# Designing a minibinder for Tribolium odorant binding protein 2

The target is odorant binding protein 2 from the beetle Tribolium. The binding site is largely helical, with hydrophobic side chains set among polar residues and loops.

Target sequence: MNPITSVILTFLFVFSFGEKESEEALQQIFTELDGPAAELRDQCLEKNSMKVTDLKTYNTSNDIPEKELCFYKCFYEGVEFIDANGNLNVNNMKEIPAISELGDEVLNEITACVEKIGKIRCCGDLRKIEQCYQNITM

Starting binder, 64 residues in three helices: MKITLKEKLAENLAKQIIEVIKKKYGVEDPDLATEKTSKFLSENASHFELIEGIYELYMFLKSQ

All structures and binding outcomes here come from computation, and none has been measured. Each trial makes one or two swaps in the incumbent, the best binder so far.

## Trial 1: F48P

Q: Is the F48P variant predicted to retain less affinity than the incumbent?

A: Yes, far less. Phe48, early in helix 3, rests against the target's Ser61, Tyr72, Tyr76 and Leu126. With proline, no reliable binding arrangement emerges, probably because a large hydrophobic anchor is gone and the backbone is constrained.

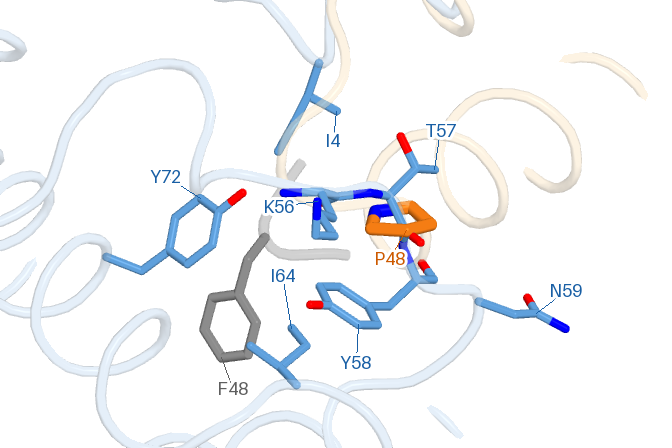
F48P overlaid on the incumbent's pose, with the old side chain gray, the new one orange and target residues, including Tyr58, Ile64 and Tyr72, blue. Here and below, any dashes link polar atoms that lie close in one sampled model; only those that persist from model to model count as bonds in the text.

## Trial 2: Y25F

Q: Would you say Y25F pushes predicted affinity up or down?

A: Neither, it seems. Both rings at this helix 1 position touch the target's Ala25 and Ile29, so the hydroxyl looks dispensable.

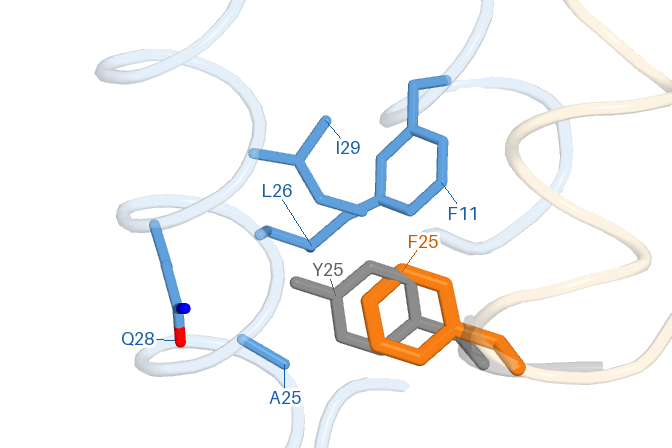
Y25F near the target's Ala25 and Ile29.

## Trial 3: N12W and H47V

Q: Can you tell me whether N12W with H47V improves or worsens modelled binding?

A: Neither; it looks neutral. In helix 1, Trp12 trades a hydrogen bond to the backbone of the target's Ala98 for contact with Pro97. In helix 3, Val47 stays against the target's Tyr133 but loses histidine's hydrogen bond to Glu130. Gains and losses may cancel.

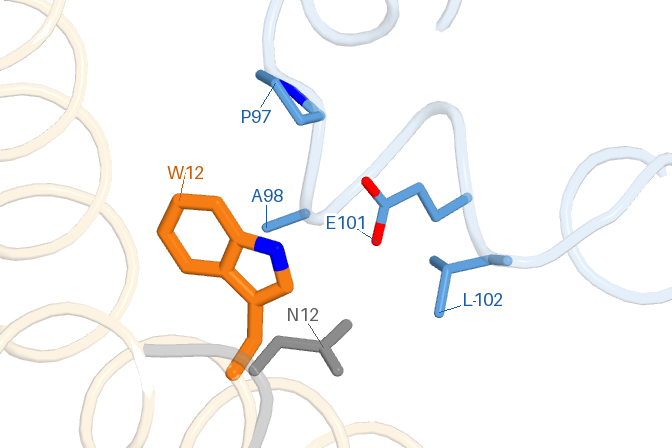
N12W near the target's Pro97 and Ala98.

## Trial 4: L5W and I51L

Q: What are L5W and I51L likely to do to predicted binding?

A: Likely diminish it. Trp5 in helix 1 reaches the target's Val106 and Ile110 but loses leucine's packing with Ile136 and Met138. Leu51 in helix 3 keeps the target's Tyr76 and gains Ile99, while leaving Phe81, Met93 and Tyr133. Either could be a poorer fit in shape.

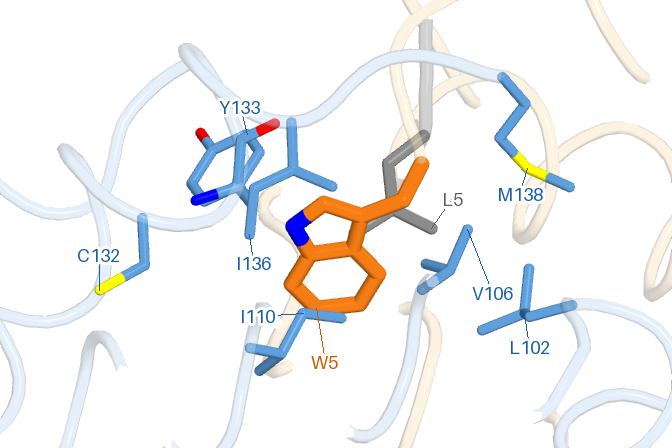
L5W among the target's Leu102, Ile110, Tyr133 and Met138.

## Trial 5: E52F

Q: Is the E52F variant expected to retain less affinity than the incumbent?

A: No, it should hold more. Glu52 in helix 3 touches only the target's Phe75. As the binder shifts position, Phe52 also meets the target's Phe30, Arg41, Phe71 and Tyr72. This aromatic pocket presumably suits a ring better than a carboxylate, which is costly to bury. The variant becomes the incumbent.

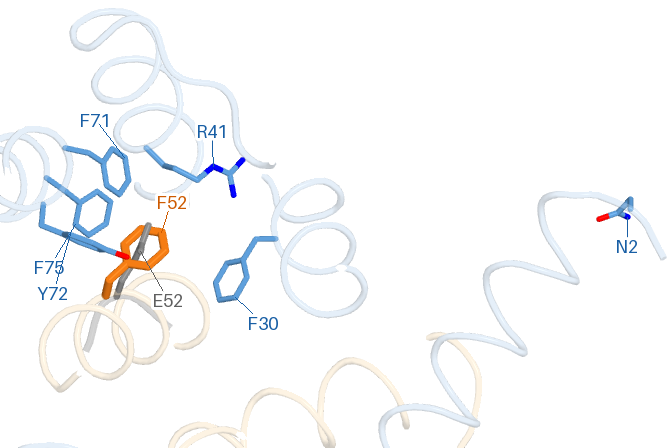
E52F among the target's Phe30, Phe71, Tyr72 and Phe75.

## Trial 6: E49D and E56D

Q: In your opinion, do E49D and E56D push predicted affinity up or down?

A: Down. Both shorten helix 3 side chains, and the binder moves. Asp49 hydrogen-bonds to the target's Tyr72 but lets go of Thr57 and Tyr58. Asp56 bonds to the backbone of the target's Asn2, losing a salt bridge with Arg41 and packing around Leu33. Shorter reach or aspartate's weaker helix preference may be responsible, at either position.

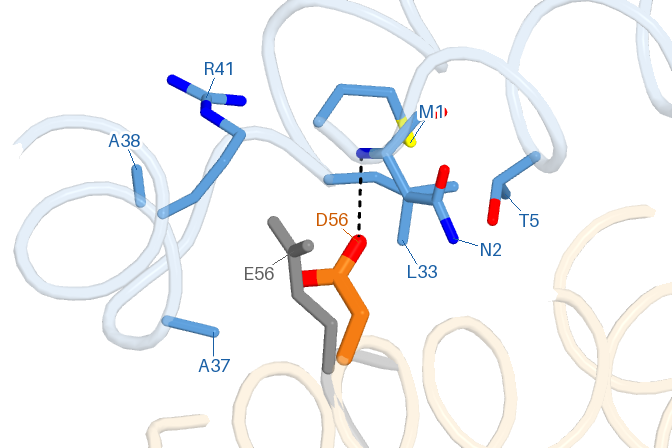
E56D near the target's Asn2, Leu33 and Arg41.

## Trial 7: L57A

Q: Does L57A improve or worsen modelled binding?

A: It worsens it. Leu57 in helix 3 lies against the target's Phe30 and Leu33, whereas alanine makes no lasting contact. The binder's Phe52 also loses the target's Phe30. Leucine's bulk apparently helps cover this hydrophobic patch.

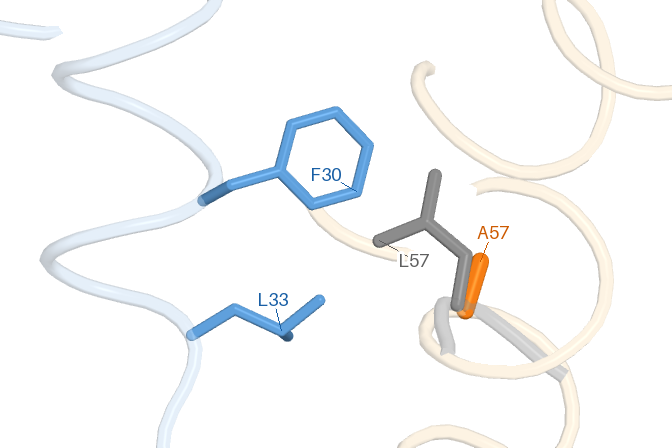
L57A beside the target's Phe30 and Leu33.

## Trial 8: F52V and Q64D

Q: What are F52V and Q64D predicted to do to binding?

A: Likely diminish it. Val52 keeps the target's Tyr72 and Phe75 but falls short of Phe30, Arg41 and Phe71. The binder's terminal residue 64 makes no lasting contact in either form. An underfilled pocket is the likelier cause, though the swaps are not tested apart.

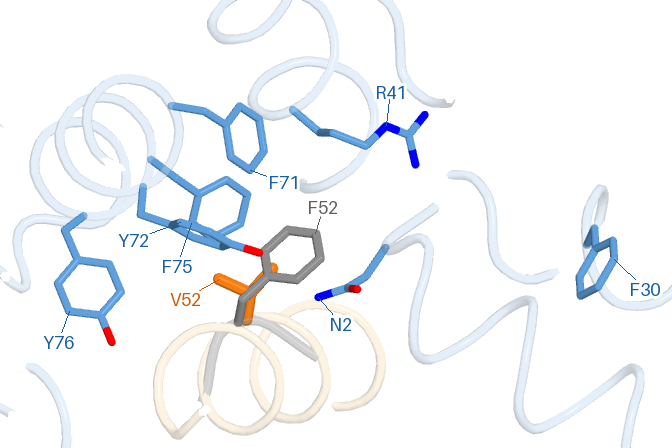
F52V among the target's Phe71, Tyr72 and Phe75.

## Trial 9: A45M and F48I

Q: With A45M and F48I, is the binder predicted to retain less affinity?

A: No, it holds more in the model. In the loop before helix 3, Ala45 only grazes the target, while Met45 settles against the target's Ile4 and Thr57. Ile48 keeps phenylalanine's contacts with the target's Ser61, Tyr76, Leu126 and Ile129, adding Ile64 and Tyr72. Fuller hydrophobic packing plausibly explains the gain, but neither swap can claim it alone. Both enter the incumbent.

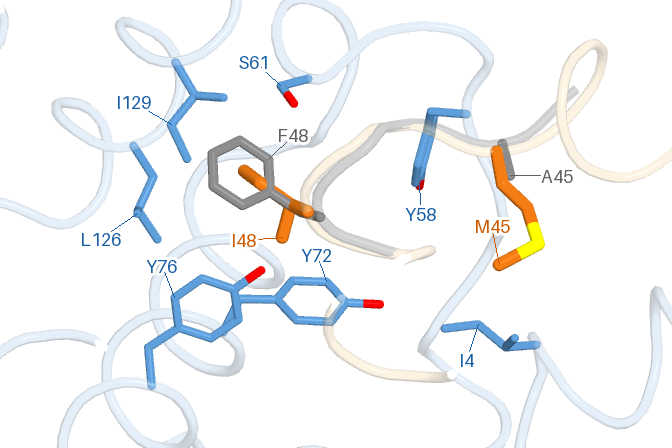
F48I and A45M with the target's Ile4, Tyr72, Tyr76 and Leu126.

## Trial 10: M59S and F60L

Q: Would you say M59S and F60L push computed affinity up or down?

A: Neither direction, it seems. Late in helix 3, Ser59 replaces methionine's packing against the target's Pro36 and Ala37 with a hydrogen bond to the Ala37 backbone. Leu60 touches the target's Glu32 and Leu33 as phenylalanine does, suggesting a ring is unnecessary.

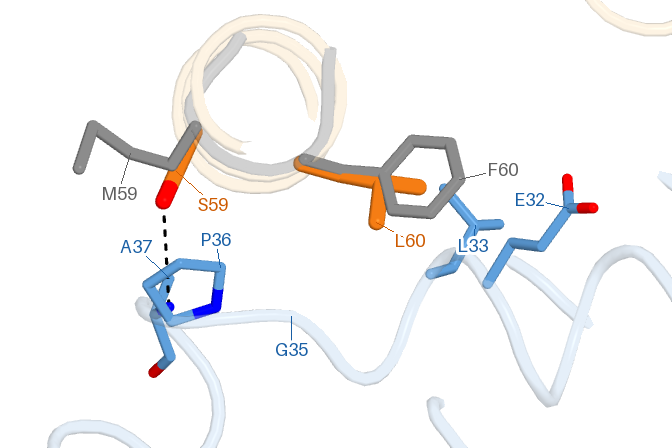
F60L and M59S near the target's Leu33, Pro36 and Ala37.

## Trial 11: H47N and G53K

Q: Can you tell me whether H47N with G53K improves or worsens predicted binding?

A: Neither; it looks neutral. Asn47 preserves histidine's hydrogen bond to the target's Glu130 and its contact with Tyr133. In helix 3, Gly53 skims the target's Ile4, while Lys53 reaches Phe30, with no evident net benefit.

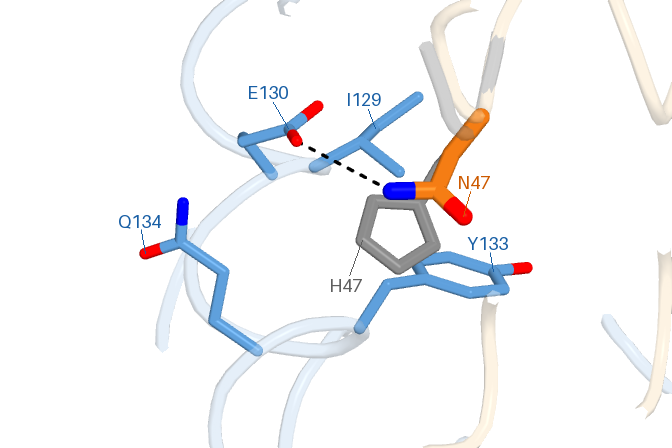
H47N beside the target's Glu130 and Tyr133.

## Trial 12: E28D and E56Q

Q: What are E28D and E56Q likely to do to modelled binding?

A: Likely nothing. The binder's loop residue 28 has no lasting target contact either way. Gln56 gives up glutamate's hydrogen bond to the target's Asn2 and salt bridge with Arg41. That bridge thus looks optional, and its loss may not explain trial 6.

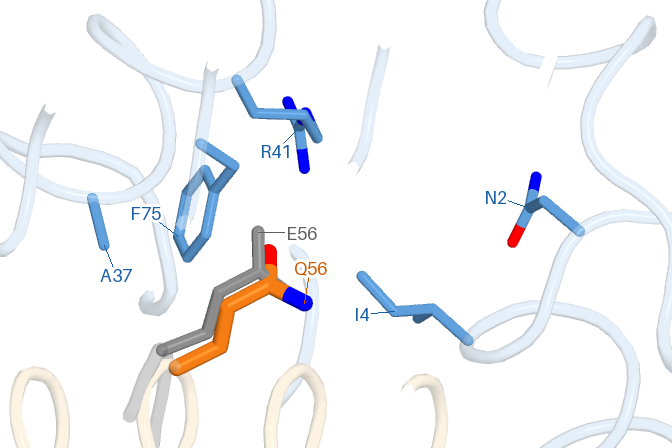
E56Q near the target's Asn2 and Arg41.

## Trial 13: L9M and F40W

Q: Does the variant with L9M and F40W retain less predicted affinity than the incumbent?

A: No, about the same. Met9 in helix 1 loses leucine's contact with the target's Leu102 and just brushes Ile99. In helix 2, Trp40 exchanges the target's Val7 and Phe11 for a broader surface including Phe15, Glu19 and Leu26. Broader contact need not mean a better design.

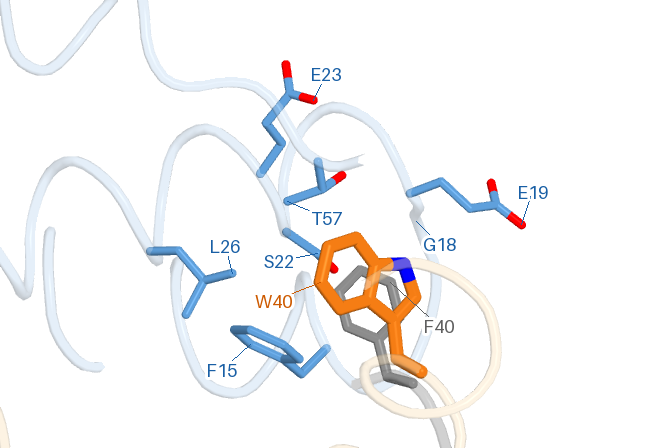
F40W near the target's Phe15, Glu19 and Leu26.

## Trial 14: S46L

Q: In your opinion, does S46L push predicted affinity up or down?

A: Down. Ser46, in the loop before helix 3, forms a backbone-to-backbone hydrogen bond with the target's Tyr58. Leu46 touches more of the target, including Ile64 and Glu130, but that bond disappears, as do those from the binder's Lys6 to the target's Asn59. The larger side chain probably disturbs a close fit between loops.

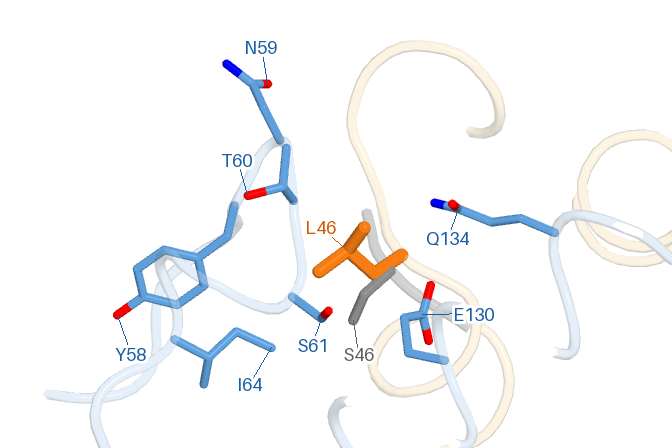
S46L beside the target's Tyr58, Asn59 and Thr60.

## Trial 15: Y25R

Q: Does Y25R improve or worsen computed binding?

A: Neither, apparently. Tyr25 lies against the target's Ala25 and Ile29 and hydrogen-bonds to Gln28, while arginine keeps no lasting contact. This patch seems to contribute little.

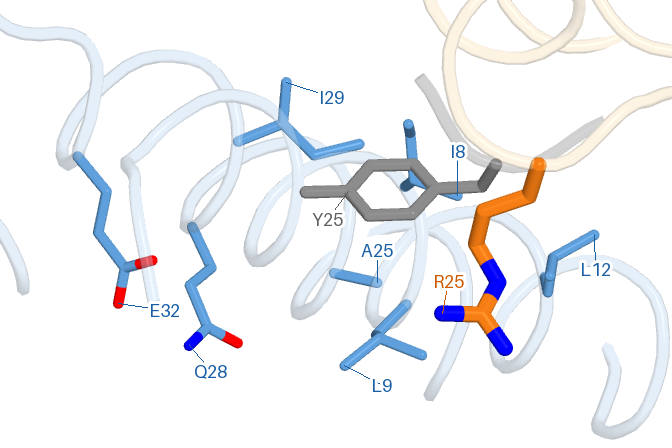
Y25R near the target's Ala25, Gln28 and Ile29.

## Trial 16: I3V and E49Y

Q: What are I3V and E49Y predicted to do to binding?

A: Likely nothing. Val3, in the opening loop, keeps the backbone hydrogen bond with the target's Met138, which needs no particular side chain. Tyr49 stays against the target's Tyr72, exchanging Thr57 and a hydrogen bond to Tyr58 for contact with Phe30.

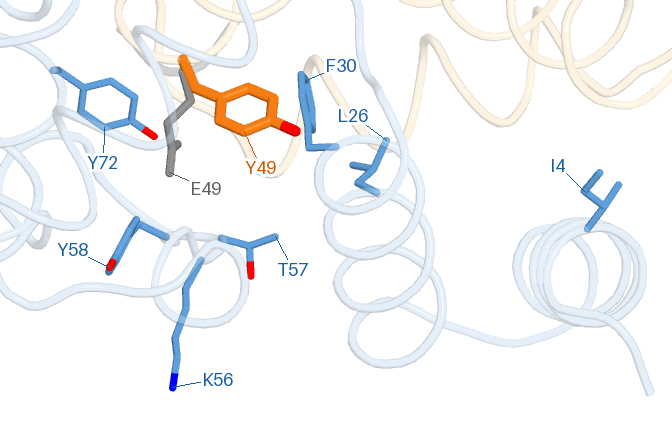
E49Y near the target's Phe30, Tyr58 and Tyr72.

## Trial 17: I18T and Y25L

Q: Is the variant with I18T and Y25L expected to retain less affinity than the incumbent?

A: No, much the same. In helix 1, Thr18 loses only glancing contact with the target's Leu12 and Phe17. Leu25 keeps the target's Ala25 and Ile29 and adds Leu26, but drops the hydrogen bond to Gln28. Both positions appear tolerant.

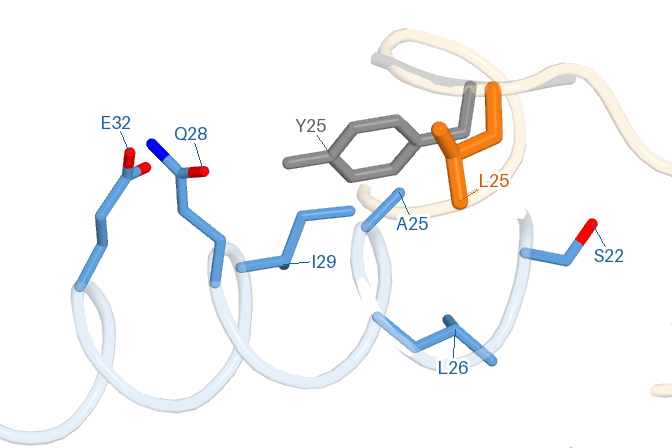
Y25L near the target's Ala25, Leu26 and Ile29.

## What this target wants

The best design comes from trial 9 and carries A45M, F48I and E52F. It is predicted to bind far better than the starting binder, with a confidently modelled interface.

Final binder: MKITLKEKLAENLAKQIIEVIKKKYGVEDPDLATEKTSKFLSENMSHIELIFGIYELYMFLKSQ

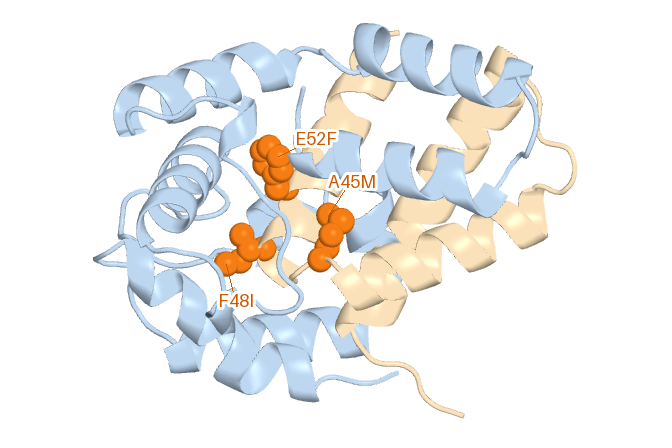
The final complex, with the target pale blue, the binder pale orange and the side chains changed from the start as orange spheres.

The predictions favor a hydrophobic face on binder helix 3: an aromatic ring at 52 for the target's Phe71, Tyr72 and Phe75, a sizeable nonpolar residue at 48 near Tyr76 and Leu126, and leucine at 57 against Leu33. Ile48 and Met45 are favored as a pair. Binder position 46 fares better as serine, with its backbone bonded to the target's Tyr58, and Leu5 and Ile51 are best kept.

The predictions disfavor proline at binder position 48, leucine at 46, alanine at 57, glutamate or probably valine at 52, and paired aspartates at 49 and 56. Positions 25, 47, 59 and 60 appear to leave room for variation.